The target was GrlR, a T3SS negative regulator from Acetobacter.

Target sequence: MHMEDGLYAVNFSTANDSGSGVFYVRNNIIRGGDSGMAYFGSYSEDQNGNILGVLRISTHDSSVTSVFGPQAKDFDLIVKGQHNSGNLNLTAIAPDLGNASMKITGRRLLG

Starting nanobody (VHH) sequence: EVQLVESGGGLVQAGGSLRLSCVASGITLSKRALAWYRQPPGNERDWVATIYKKLELYADSVKGRFTVSRDNAKNTLYLQMNSLEPEDTATYYCWDMNEGIWGQGTLVTVSS

In silico complex, binder last:
Amino acid sequence: MHMEDGLYAVNFSTANDSGSGVFYVRNNIIRGGDSGMAYFGSYSEDQNGNILGVLRISTHDSSVTSVFGPQAKDFDLIVKGQHNSGNLNLTAIAPDLGNASMKITGRRLLG
Amino acid sequence: EVQLVESGGGLVQAGGSLRLSCVASGITLSKRALAWYRQPPGNERDWVATIYKKLELYADSVKGRFTVSRDNAKNTLYLQMNSLEPEDTATYYCWDMNEGIWGQGTLVTVSS
Repeated sequence: MHMEDGLYAVNFSTANDSGSGVFYVRNNIIRGGDSGMAYFGSYSEDQNGNILGVLRISTHDSSVTSVFGPQAKDFDLIVKGQHNSGNLNLTAIAPDLGNASMKITGRRLLG
Repeated sequence: EVQLVESGGGLVQAGGSLRLSCVASGITLSKRALAWYRQPPGNERDWVATIYKKLELYADSVKGRFTVSRDNAKNTLYLQMNSLEPEDTATYYCWDMNEGIWGQGTLVTVSS
């Protein structure tokens, strides 16, 4: 079953840091954020739950440091991985930050 | 109006090469995340490759054989396919990840 519209909680990590946020999905469009960043993006899902997407990450609170470090303020992520029954297991790559990578896990929230 | 048009498909012997093109109109490809997908006969679309800025990603089944590239002056996305195998037979599509727009596809048939 494809990702349903609704709210998702995510946890994300790099080798040195971690964080969490929420995003809302509607018609394959993503909008969300955390205490320091806003997320804007879109994705495709195939019949086997494979996800490919692009996210723009934008700072909304300069006092909060990204998990990629204090220099990472506005950047894009290419996101790939798996969705299964409301659960996400994804890897993101930041091309503008030397191809730095991030692991993302997530789940659909009942609401 | 955004349009993506693939070309360059055809019949080729195993071990051969083809280069596919995807010409865009209505958008500037240099600012887009772009992907190639393929749909084997009777099967679902499978991801092949993604390009965004200097990042290139490939499915394991095509690594070392296929190369994605972009010519910004011609507003064209390419897929160079070398060492083709019969399992590469499929309709190949380009996809603008930012807009969610697909091309019409170009058929590649690899004979043994």

All structures and outcomes reported here were predicted by a model, and none was measured experimentally.

## Round 1: position 52

The change of Y to K at position 52 (numbered sequentially along the chain) greatly underperformed the starting design in silico. This CDR2 tyrosine had hydrogen-bonded to target D76 and rested against target D76, I78 and P95. The lysine variant could not be placed reliably on the target, suggesting that these contacts helped anchor the binder.

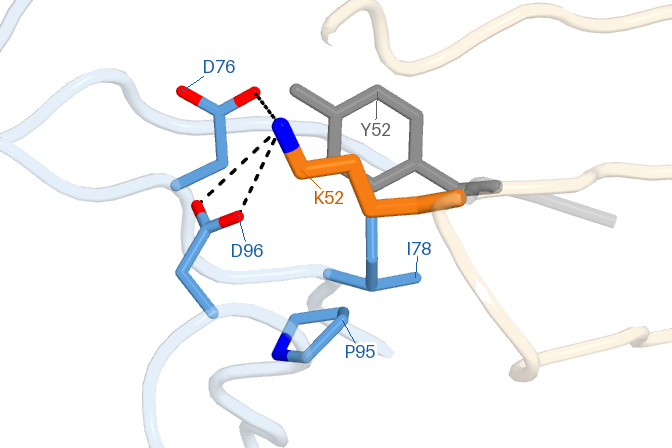
Y to K at position 52, with the old side chain in gray, the new one in orange and target D76, I78, P95 and D96 in blue. The close-ups each come from a single predicted structure, whose polar contacts are dashed; only those that persist from model to model count as bonds in the text.

## Round 2: positions 52 and 97

Combining Y to N at position 52 with M to R at position 97 gave a design far inferior by the score. In CDR3, M97 had covered target L52, G53 and V54, a nonpolar stretch probably ill suited to arginine. No dependable binding arrangement emerged, and the two effects could not be separated.

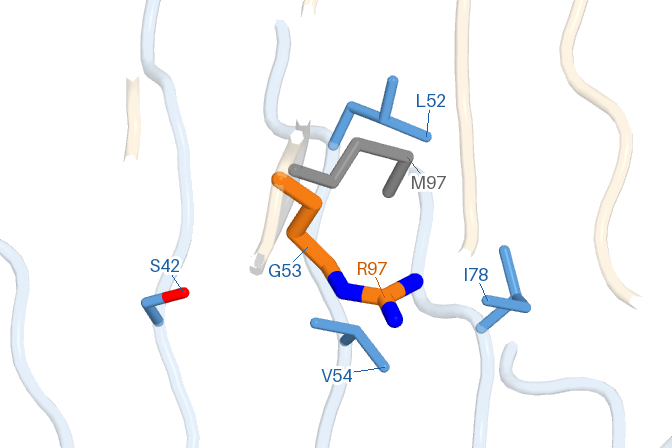
M to R at position 97, overlaid on the earlier pose beside target S42, L52, G53 and V54.

## Round 3: positions 95 and 97

With W to M at position 95 and M to S at position 97, the binder underperformed in silico. Its W95 had lain against target Y43, S44 and L52, whereas M95 only grazed target S42. Binder S97 hydrogen-bonded to that serine through its backbone but lacked the methionine's nonpolar contacts. The binder shifted, plausibly because both smaller side chains left it less supported.

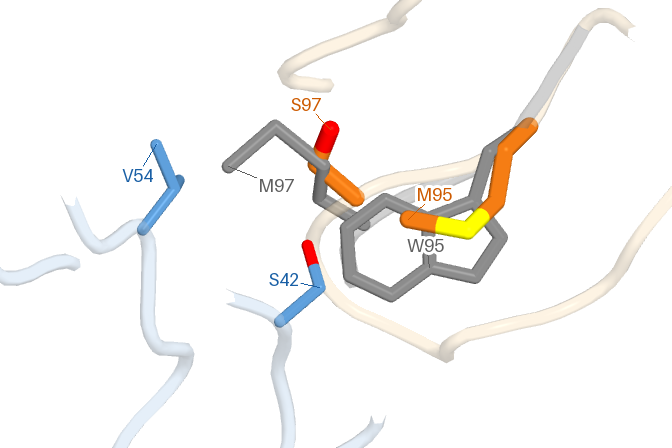
W to M at position 95 and M to S at position 97 near target S42 and V54, with the old binder overlaid on the new pose.

## Round 4: position 98

N to H at position 98 outperformed the starting design in silico and became the running best. The CDR3 asparagine had only brushed target S42 and V54. Histidine leaned on target V54 and hydrogen-bonded to target D76, so its polar ring apparently suited both neighbors.

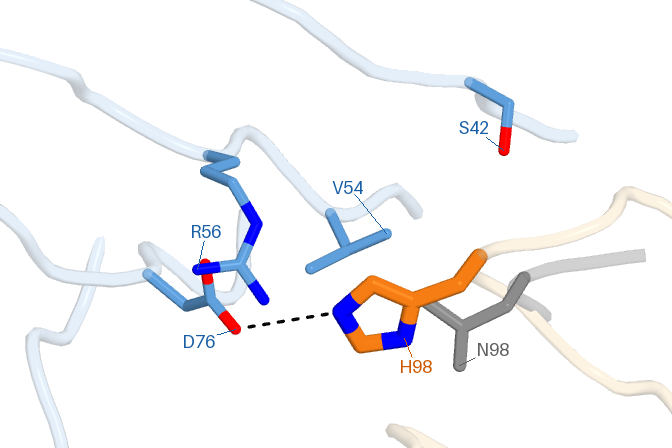
N to H at position 98, with target S42, V54, R56 and D76.

## Round 5: position 99

The change of E to S at position 99, in CDR3, was superior by the score and was carried forward. Neither residue touched the target consistently, so the contacts did not explain the gain.

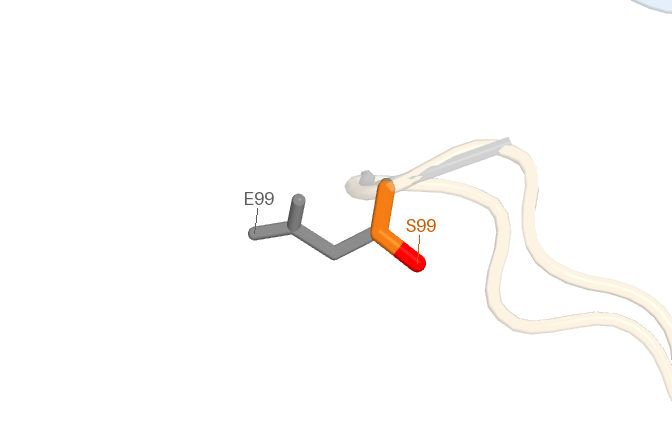
E to S at position 99, with no target residue close enough to draw.

## Round 6: position 52

Applied to the new running best, Y to K at position 52 underperformed in silico. Lysine still reached target D76, I78 and P95, and formed a salt bridge with the aspartate. Its flexible chain was probably a poor substitute for a flat ring despite the charge pairing.

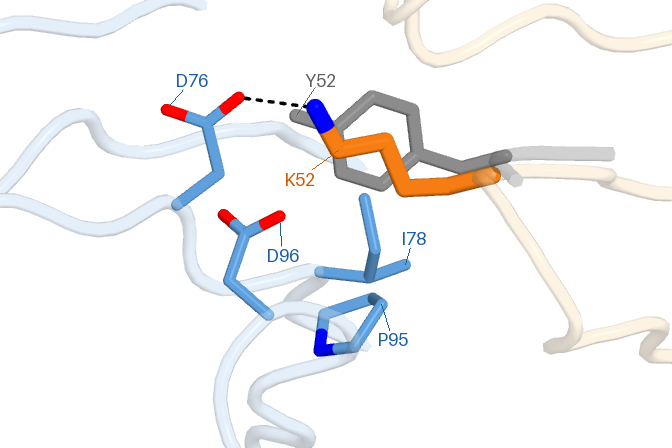
Y to K at position 52, with target D76, I78, P95 and D96.

## Round 7: position 50

T to A at position 50 was about level by the score and was not kept. The CDR2 threonine had skimmed target L52 and I78, while alanine settled against the leucine. Binder Y37 gained contact with target S44 and binder E44 hydrogen-bonded to target H2, but binder L55 lost target P95.

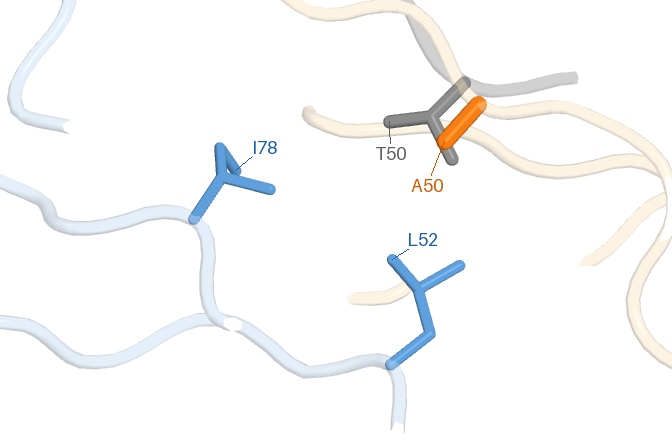
T to A at position 50, beside target L52 and I78.

## Round 8: position 28

In silico, T to I at position 28 roughly matched the running best, which stayed in place. Neither side chain at this CDR1 site engaged the target steadily.

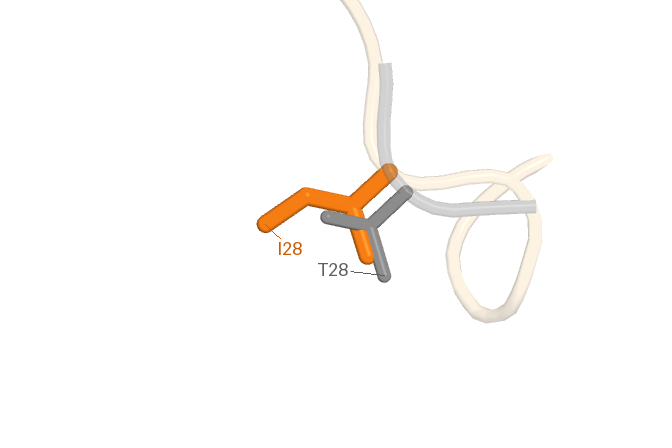
T to I at position 28, with no target residue within drawing range.

## Round 9: positions 54 and 100

Together, K to G at position 54 and G to N at position 100 were superior by the score, and both were kept. Binder position 54 had no lasting target contact before or after. In CDR3, N100 reached target I29 and S42, which glycine had not, and the contacts with target S44 and H2 from round 7 reappeared. The wider footprint may have helped, although neither change was tested alone.

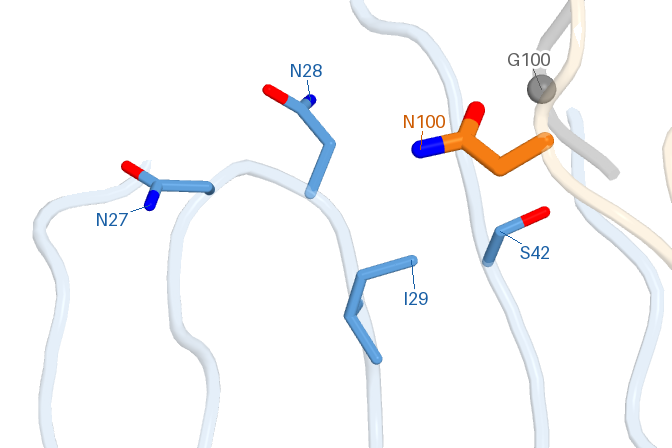
G to N at position 100, with target N27, N28, I29 and S42.

## Round 10: position 53

The design with K to G at position 53 was comparable by the score and was not adopted. Glycine gave up the lysine's packing and salt bridge with target D96. Binder Y52 then contacted and hydrogen-bonded to that aspartate, possibly compensating.

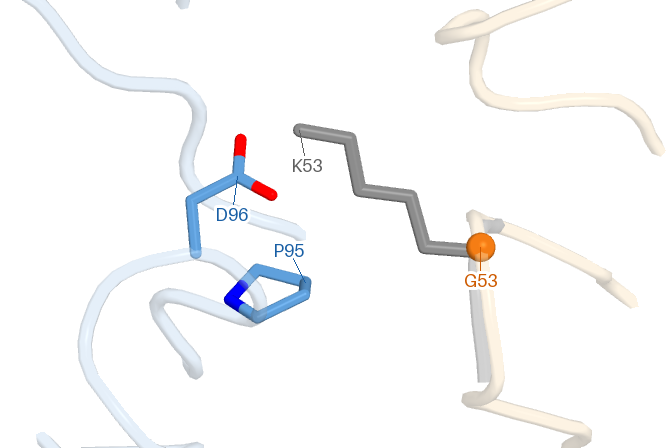
K to G at position 53, near target P95 and D96.

## Round 11: position 98

H to S at position 98 proved inferior by the score. Histidine had lain against target V54 and D76 and hydrogen-bonded to the latter. Serine, apparently too short to span both, retained only marginal contact with the valine.

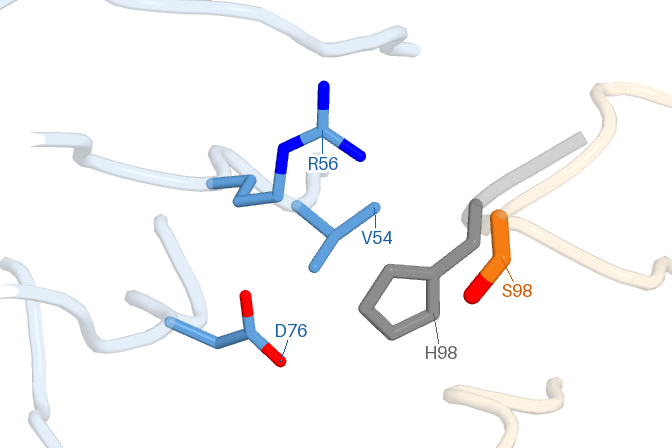
H to S at position 98, with target V54, R56 and D76.

## Round 12: position 97

After M to P at position 97, the design underperformed by a wide margin in silico. Methionine had covered target L52, G53 and V54 while its backbone hydrogen-bonded to target S42. Proline restricts the backbone and lacks an amide hydrogen, which may explain why no reliable complex was predicted.

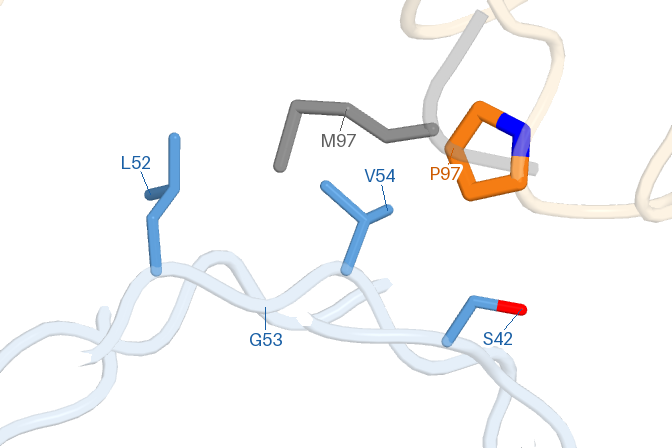
M to P at position 97, with target S42, L52, G53 and V54.

## Round 13: position 98

By the score, H to R at position 98 was inferior to the running best. Arginine formed a salt bridge with target D76 but lost the histidine's packing against target V54. It also brought positive charge close to target R56, which probably worked against it.

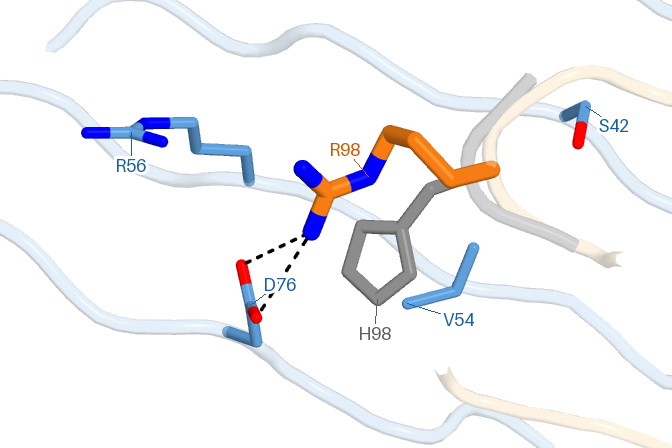
H to R at position 98, with target S42, V54, R56 and D76.

## Round 14: position 52

Y to P at position 52 heavily underperformed in silico. Of the tyrosine's partners, proline kept only target I78. Nearby, binder K53 paired with target D76 and binder L55 moved from target I78 to I93, suggesting a disturbed CDR2.

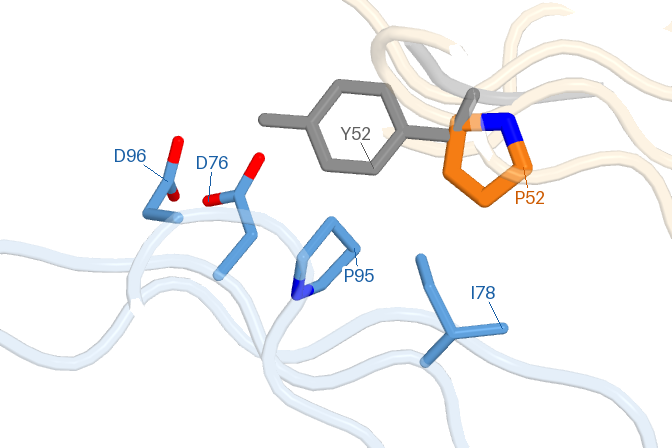
Y to P at position 52, with target D76, I78, P95 and D96.

## Round 15: position 52

The change of Y to T at position 52 was inferior by the score. Threonine touched only target I78. Binder K53 also lost target D96, and binder H98 lost its hydrogen bond to target D76, so the tyrosine may have helped position both.

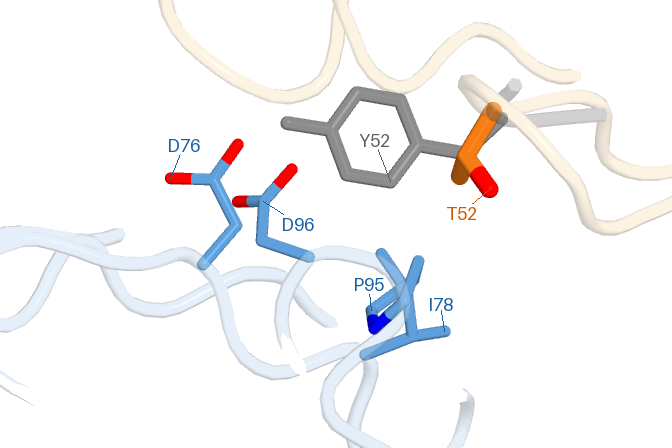
Y to T at position 52, with target D76, I78, P95 and D96.

## Round 16: position 52

Tried on the current running best, Y to K at position 52 again underperformed in silico. Lysine formed salt bridges with target D76 and D96 but left target I78. Binder K53 and H98 lost the same interactions as in round 15, so the new charge pairs appeared to displace existing bonds.

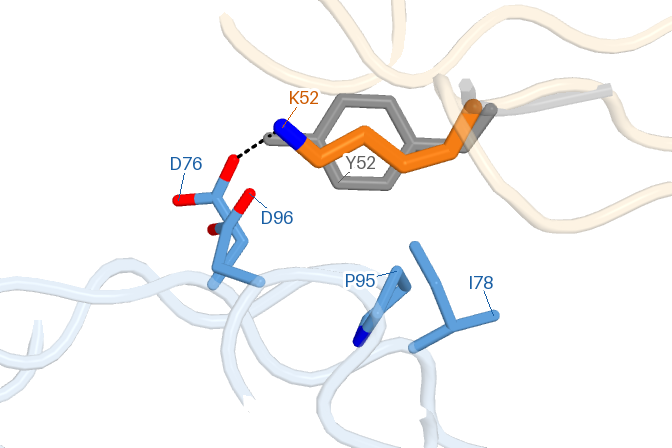
Y to K at position 52, beside target D76, I78, P95 and D96.

## Round 17: position 28

T to S at position 28 performed about equally in silico and was not retained. Like threonine and isoleucine, serine made no persistent target contact there.

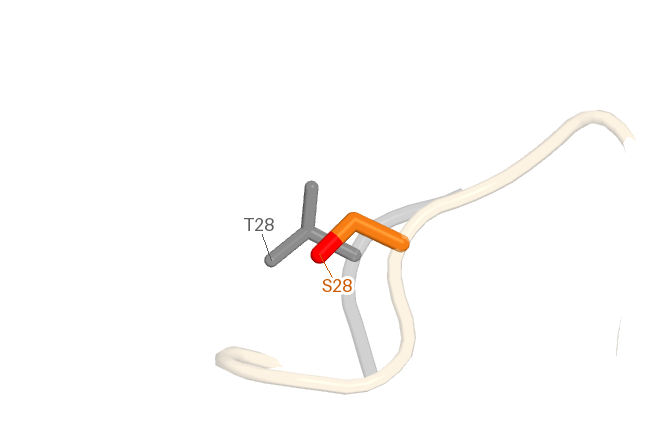
T to S at position 28, with no target residue near enough to show.

## Round 18: positions 35 and 57

Pairing A to M at position 35 with L to Y at position 57 was far inferior by the score. Binder A35 had lightly touched target L52, and binder L57 target I78 and K80. The variant docked differently, with its M35 on target G41 and S42 and its Y57 across target S42 to S44 and L52 to V54, the surface CDR3 had occupied. One or both larger side chains may not have fitted the earlier arrangement.

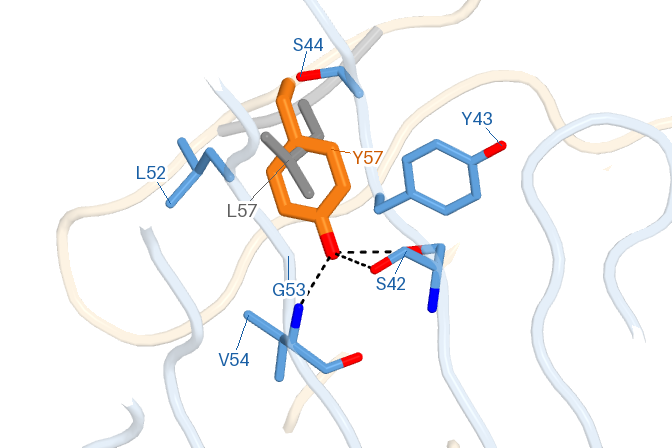
L to Y at position 57 near target S42 to S44 and L52 to V54, with the old binder overlaid on the new pose.

## Round 19: positions 52 and 55

The variant carrying Y to H at position 52 and L to P at position 55 underperformed in silico. Histidine preserved the tyrosine's contacts, including the hydrogen bond to target D76. Proline lost the leucine's contact with target I78 and only grazed target N99. This hinted at a cost at position 55, but neither change was isolated.

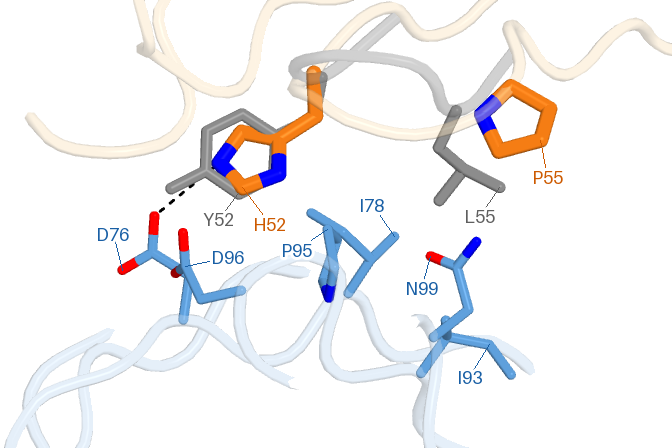
Y to H at position 52 and L to P at position 55, with target D76, I78, P95 and N99.

## The final design and what the predictions favored

The best design came from round 9 and was far superior to the start by the score. It carried K to G at position 54, N to H at position 98, E to S at position 99 and G to N at position 100.

Final sequence: EVQLVESGGGLVQAGGSLRLSCVASGITLSKRALAWYRQPPGNERDWVATIYKGLELYADSVKGRFTVSRDNAKNTLYLQMNSLEPEDTATYYCWDMHSNIWGQGTLVTVSS

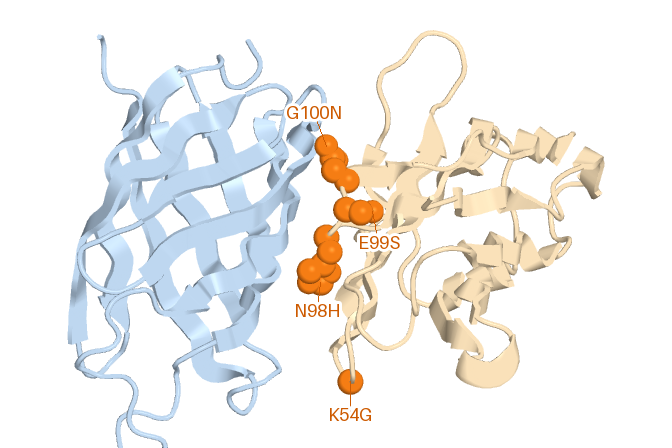
The final complex, with the target in pale blue, the binder in pale orange and side chains that differ from the start as orange spheres.

The predictions favored large, mostly nonpolar side chains over the target strands around L52 and V54, supplied by binder Y37, W47, W95 and M97, along with a backbone hydrogen bond to target S42. Around target D76 they favored rings able both to pack and to hydrogen-bond: tyrosine at binder position 52 and histidine at 98. Binder L55 and N100 extended the contact to target I78 and I29, respectively. Serine was preferred to glutamate at binder position 99 for reasons that stayed unclear, while positions 28, 50 and 53 tolerated the changes tried.

The predictions disfavored replacing either ring with a small or positively charged side chain, even when a salt bridge formed. They also argued against proline at binder position 52 or 97, shrinking 95 and 97 together, and enlarging 35 and 57 together.